Nanobody variants against an allophanate hydrolase C-terminal domain-containing protein

A helical tryptophan near the end of the chain was the most distinctive residue of the site, which also took in several proline-bearing loops. The target was an allophanate hydrolase C-terminal domain-containing protein from Actinomycetes, and the binder was a 115-residue nanobody.

Target sequence: MALMFFNGGAMRGEPLHHLLAGSPFVTTAKTAPKYRFYAVGDQCPALYPVSHGGASVTGEVYDVSLDALRDKVLPSEPHELELGVVELADGSSAFAMLLRRPYTSHVALRDITEIGDWRAFKASA

Starting nanobody: QLQLVESGGGLVQAGGSMRLSCAASRNITNWEVGWHRQAPGKQRELVAKIYQRRIEYADSVKGRFTISRDNTKNTVYLQMNSLKVEDTAVYYCAATNLYRGKTYWGQGTQVTVSS

Every structure and binding outcome here was computed, and nothing was measured. Numbering ran sequentially along each chain, without an antibody scheme.

In the starting model, the binder's CDR1 loop met target P78 and E80, CDR2 lay along target D71 to P78, and CDR3 reached target L16, Q43 and W118. Each candidate was made by mutating the incumbent, the best nanobody so far.

Candidate 1. In a word, the prediction for G101R was neutral. The CDR3 glycine had made no lasting contact, whereas arginine hydrogen-bonded to the backbone of target G13 and rested on P15. Binder N30 meanwhile lost its contact with target P78. The mutation was not kept.

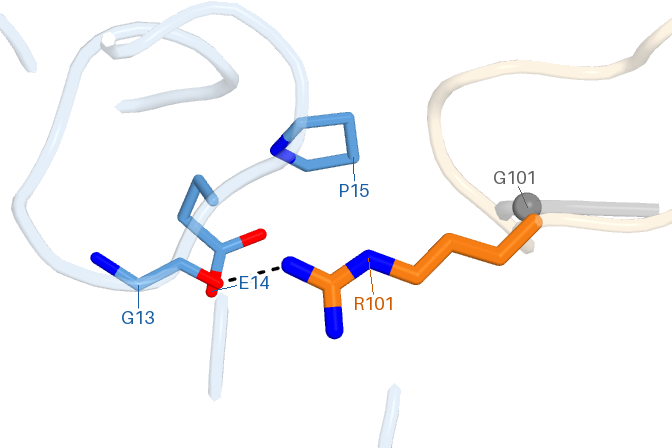
G101R beside target G13, E14 and P15, with the old side chain gray, the new one orange and target residues blue. These views use one predicted model apiece and draw its polar contacts as dashes; the discussion ignores those that don't recur across predictions.

Candidate 2. Had R53Y and Y99F been adopted, the predicted hold on the target would have been weaker. Binder R53 had hydrogen-bonded to the backbone of target L74 and P75, while binder Y99 had lain against target L16, Q43, W118 and their neighbours. The variant could not be placed reliably, and neither mutation could be blamed individually.

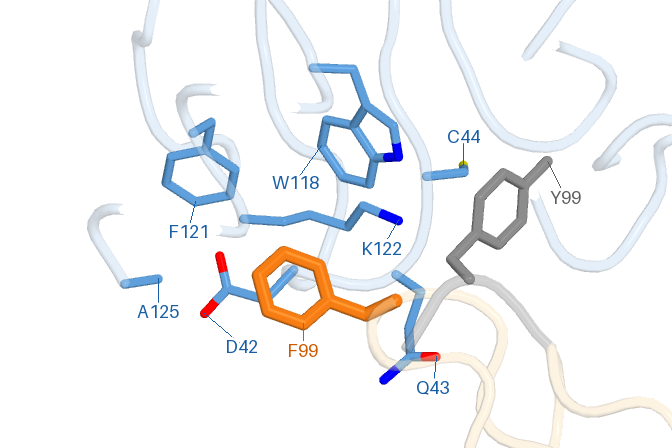
Y99F with target D42, Q43, W118, F121 and K122.

Candidate 3. After Q52M and R54F in CDR2, the modelled interface was plausibly as stable as before. Methionine kept target S76 and P78 but released E77. Phenylalanine removed a positive charge near target K72 and reached L19, giving up a hydrogen bond to D71. Binder R53 also lost its hydrogen bonds, so gains and losses may have cancelled. The incumbent stayed.

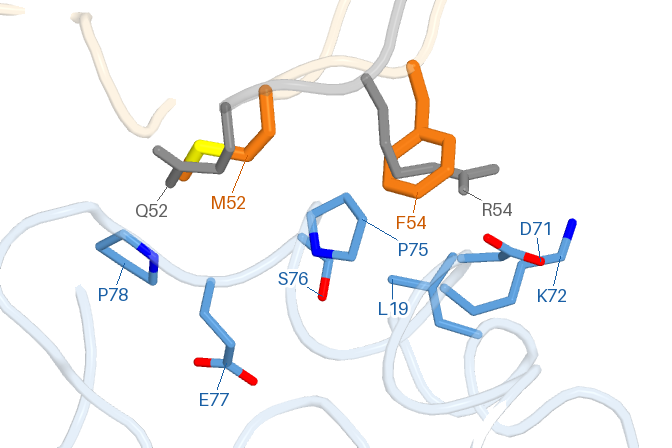
R54F and Q52M with target L19, D71, K72 and P75 to P78.

Candidate 4. The R100Y variant was predicted to perform on par with the incumbent. This CDR3 arginine had only grazed target D42, F121 and A125. Tyrosine settled against target W118 and K122, but the added packing brought no evident advantage and was not carried forward.

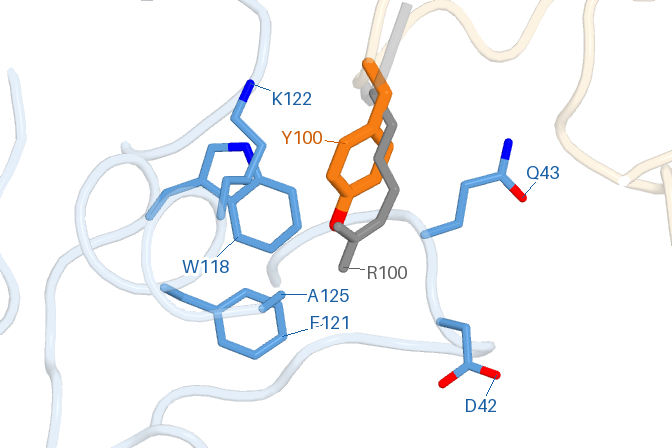
R100Y with target D42, W118, F121, K122 and A125.

Candidate 5. The binder with N27S and N30Y was a predicted hit comparable to the incumbent, which remained. Position 27 lost a faint touch on target Q43. Y30 retained target P78 and the hydrogen bond to E80 while extending to V40 and Q43. Elsewhere, binder Y99 exchanged target G9 for packing against F121 and K122, and binder R54 let go of target D71 and S76.

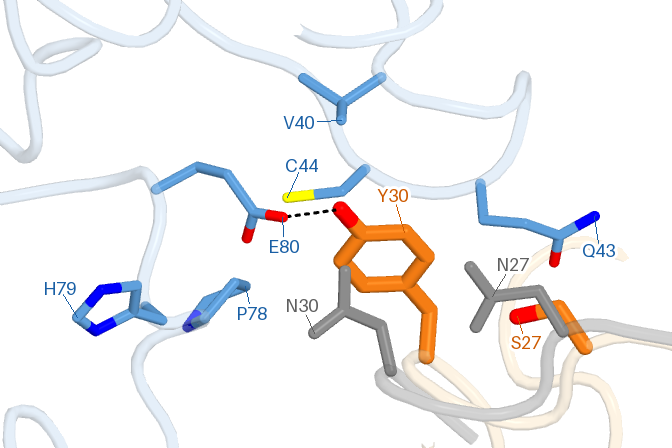
N30Y and N27S with target V40, Q43, P78 and E80.

Candidate 6. For N30E, the one-word prediction was worse. Asparagine had touched target P78 and hydrogen-bonded to E80. No dependable pose emerged for the variant, but glutamate would have brought a negative charge toward target E80 and removed a hydrogen-bond donor, a likely reason for the decline.

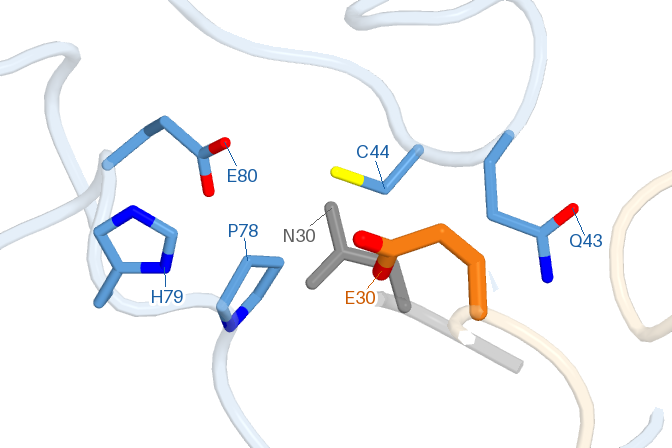
N30E with target Q43, P78, H79 and E80.

Candidate 7. With R54K and Y99V in place, the target was expected to be held more weakly. Lysine preserved the charge that had sat near target K72, while valine was probably too short to span target Q43 and W118 as the ring had. This remained an inference, since the mutations came together and the binding geometry was uncertain.

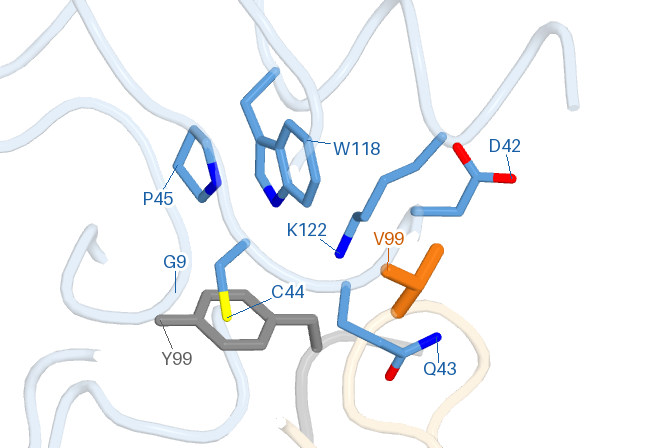
Y99V with target G9, Q43, C44, P45, W118 and K122.

Candidate 8. Following W31Y in CDR1, the computed interface was plausibly less stable. The binder's tryptophan had merely brushed target Q43, and the variant had no trustworthy pose, so contacts did not explain the result. The larger ring may have supported the shape of the binder's own loops.

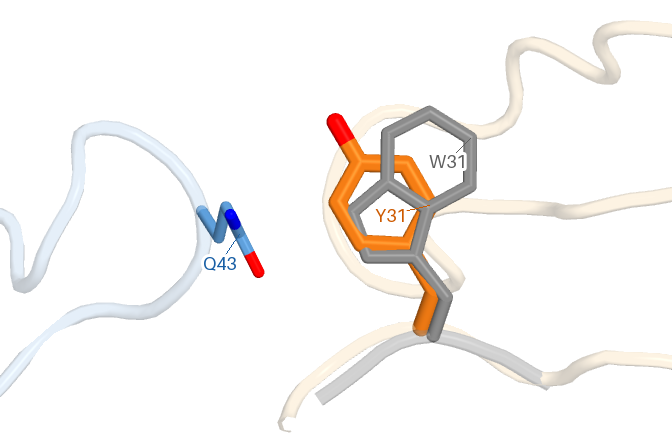
W31Y with target Q43.

Candidate 9. The variant carrying Y51D and L98I performed far worse than the incumbent in prediction. Both original residues had leaned on target L16, with Y51 also meeting target S76. A carboxylate would be poorly suited beside leucine, and isoleucine's branching might have disturbed the fit, but the paired change left no clear pose and no single culprit.

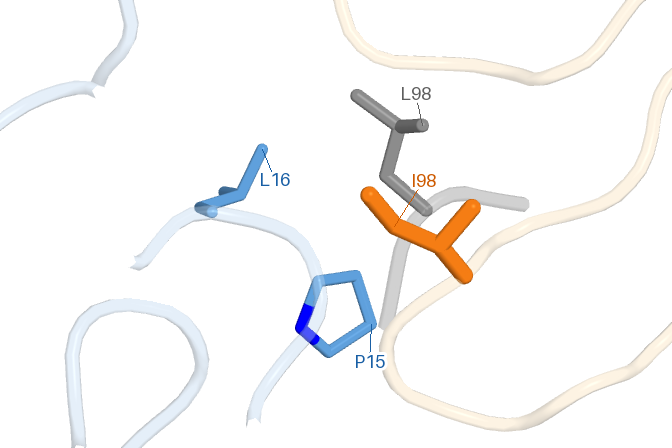
L98I with target P15 and L16.

Candidate 10. The binder with N27Y and R53Y was a weaker predicted hit than the incumbent. N27 had scarcely reached target Q43, whereas R53 had engaged target L74 and P75. The new contacts could not be assigned. R53Y had now appeared in two poorer pairs, which cast suspicion on it without isolating it. The starting design remained the incumbent.

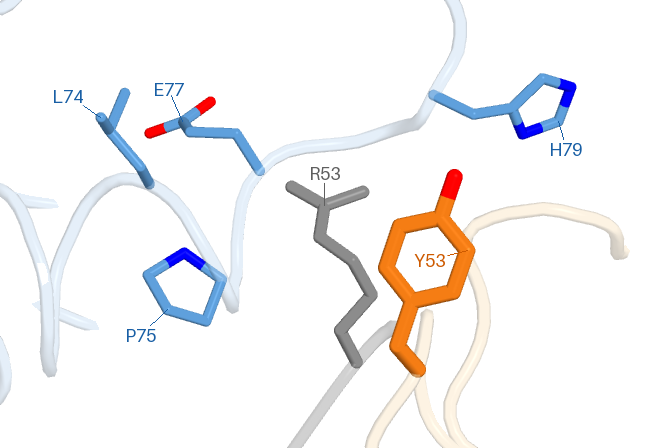
R53Y with target L74, P75, E77 and H79.

Candidate 11. Summed up briefly, N30Y with Y99F was far better in prediction, and this became the incumbent. Y30 spread over target V40, G41, Q43, P78 and E80, hydrogen-bonding to E80 and H106. F99, lacking the hydroxyl, left target G9, L16, C44 and P45 and sat among D42, Q43, W118, F121, K122 and A125. Binder R54 again released target D71 and S76. Each mutation had appeared with another partner without benefit, so the credit went to the pair.

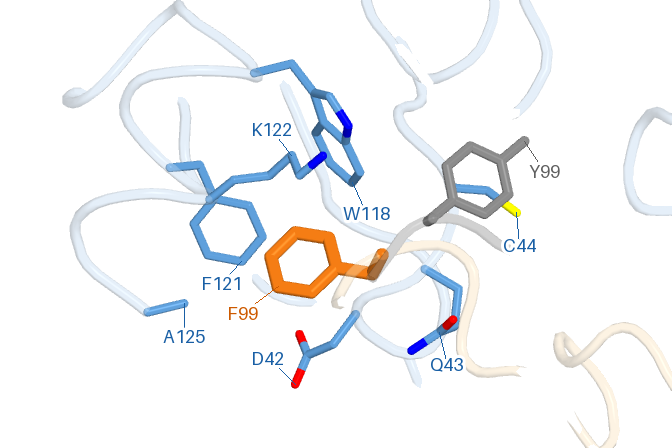
Y99F with target D42, Q43, W118, F121, K122 and A125.

Candidate 12. Had Y51R and R53H been adopted, the expected grip on the target would have been far weaker. Arginine put a charge where tyrosine had met target L16, and histidine may have lacked the reach to bond with the backbone of target L74. With no reliable placement, either or both could have been responsible.

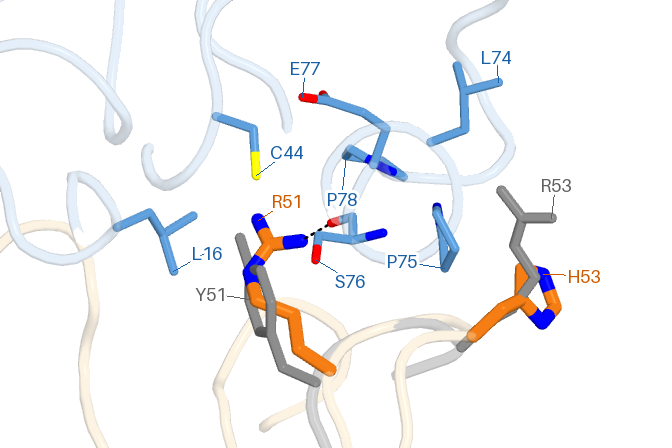
Y51R and R53H with target L16, L74, P75 and S76.

Candidate 13. After Y30M, the modelled interface was plausibly far less stable. Methionine still touched target Q43 and P78, but lost the packing on V40, G41 and E80 and the hydrogen bonds to E80 and H106. A flexible, nonpolar chain apparently could not replace a broad ring tipped with a hydroxyl, and Y30 stayed.

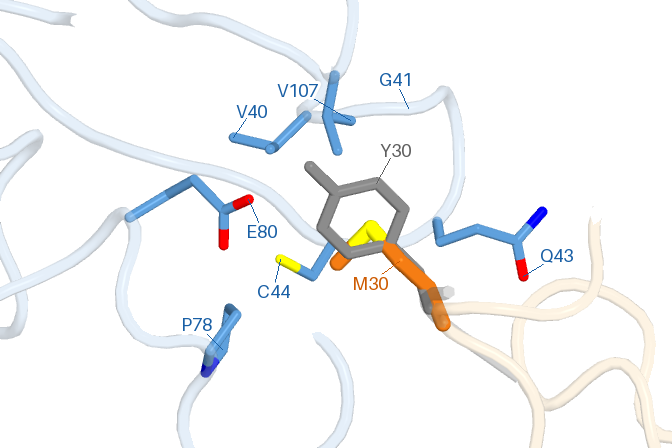
Y30M with target V40, G41, Q43, P78 and E80.

Candidate 14. The variant with Y51L and G101R was predicted to outperform the incumbent and replaced it. Leucine maintained the contacts with target L16 and S76 using a smaller, nonpolar side chain. R101 bonded to the backbone of target G13 and lay against E14 and P15, though near the like-charged K122. Binder F99 lost its backbone hydrogen bond to target K122. G101R alone had been neutral, hinting at a role for leucine, but that comparison came from a different background.

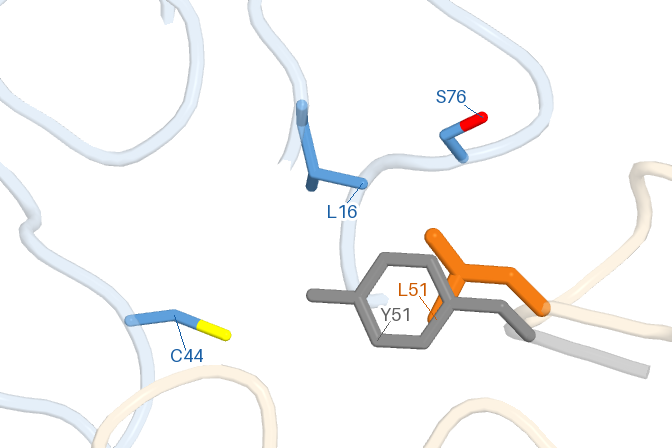
Y51L with target L16, C44 and S76.

Candidate 15. The binder with Q52K was a far weaker predicted hit than the incumbent. Glutamine had fitted against target S76, E77 and P78, and lysine gave no convincing pose despite the nearby acid. Since methionine had been tolerated in an earlier pair, the cost of partly burying a charge was a possible explanation.

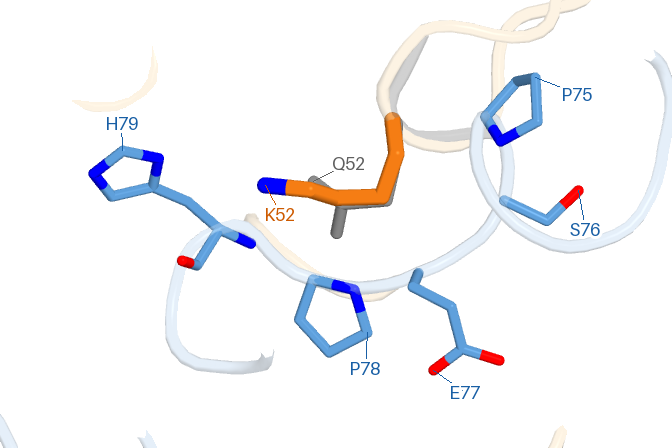
Q52K with target P75 to H79.

Candidate 16. With R53S and L98F, the target was expected to be held far more weakly. Serine was probably too short to reproduce arginine's contacts with target L74 and P75, and phenylalanine may have crowded target P15 and L16, where leucine had rested. The complex was too uncertain to distinguish these effects.

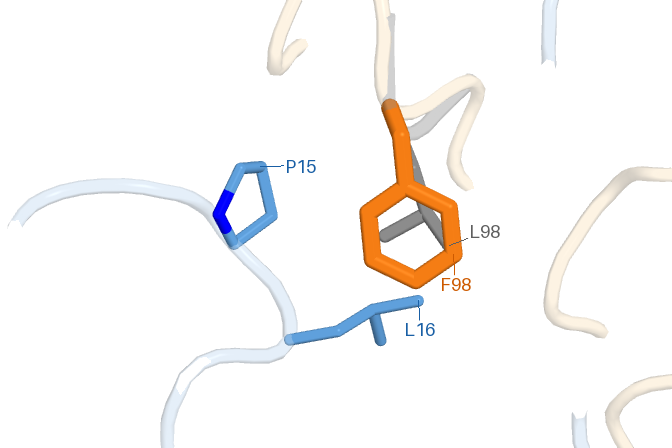
L98F, with the variant laid onto the earlier design's pose, beside target P15 and L16.

Candidate 17. Following Y30I, the computed interface was plausibly much less stable. In the incumbent, tyrosine covered target V40, G41, Q43, C44 and P78 and hydrogen-bonded to E80. The isoleucine variant found no dependable placement. As with methionine, hydrophobicity alone seemed insufficient here.

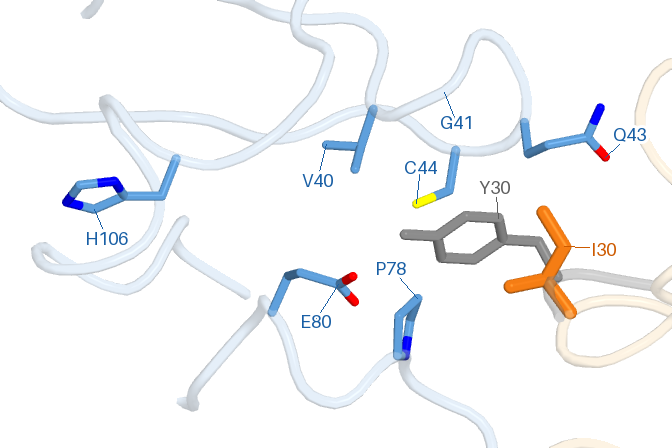
Y30I with target V40, G41, Q43, C44, P78 and E80.

Candidate 18. The R54L variant performed better than the incumbent in prediction and was kept. Arginine had by then lain against target L19, K72 and P75, with a backbone hydrogen bond to P75. Leucine preserved all of these, added target S76 and removed the positive charge beside K72. Relief of repulsion probably helped, although phenylalanine had also removed that charge without a net gain when paired with Q52M.

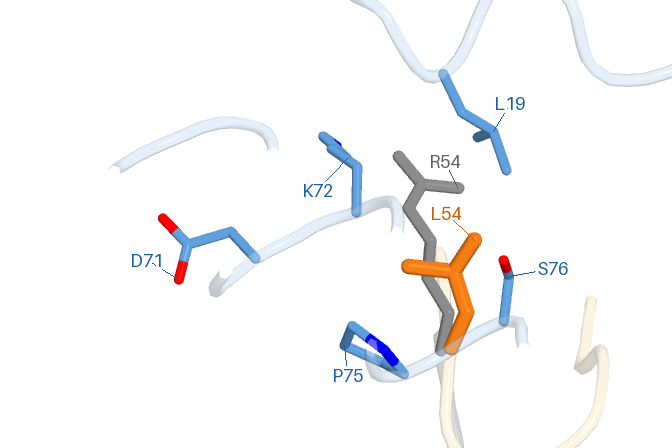
R54L with target L19, D71, K72, P75 and S76.

Candidate 18 was the best design overall. It carried N30Y, Y51L, R54L, Y99F and G101R, had a confidently modelled interface, and was predicted to bind far better than the start.

Final nanobody: QLQLVESGGGLVQAGGSMRLSCAASRNITYWEVGWHRQAPGKQRELVAKILQRLIEYADSVKGRFTISRDNTKNTVYLQMNSLKVEDTAVYYCAATNLFRRKTYWGQGTQVTVSS

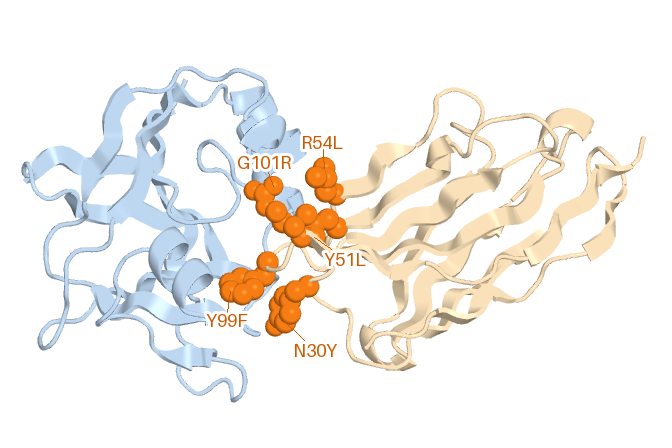
The whole final complex, with the target pale blue, the binder pale orange and side chains that differ from the start as orange spheres.

The predictions favored a binder built around two aromatic residues. Position 30 called for tyrosine, bridging target V40 to C44 and P78 while hydrogen-bonding to E80. Alongside it, phenylalanine at 99 fitted against target Q43, W118 and F121. Leucines at binder 51, 54 and 98 suited the largely nonpolar surface of target P15, L16, L19 and P75. An uncharged binder Q52 followed target S76 to P78, and binder R53 bonded to the neighbouring backbone, though it was never mutated alone. Binder N97 and R101 added hydrogen bonds to target Q43 and G13, respectively.

The predictions argued against glutamate, methionine or isoleucine at binder position 30, lysine at 52, tyrosine in place of W31, and a positive charge at 54 beside target K72. On the less certain evidence of paired mutations, they also disfavored charged residues at 51, valine at 99, and replacement of R53 or L98.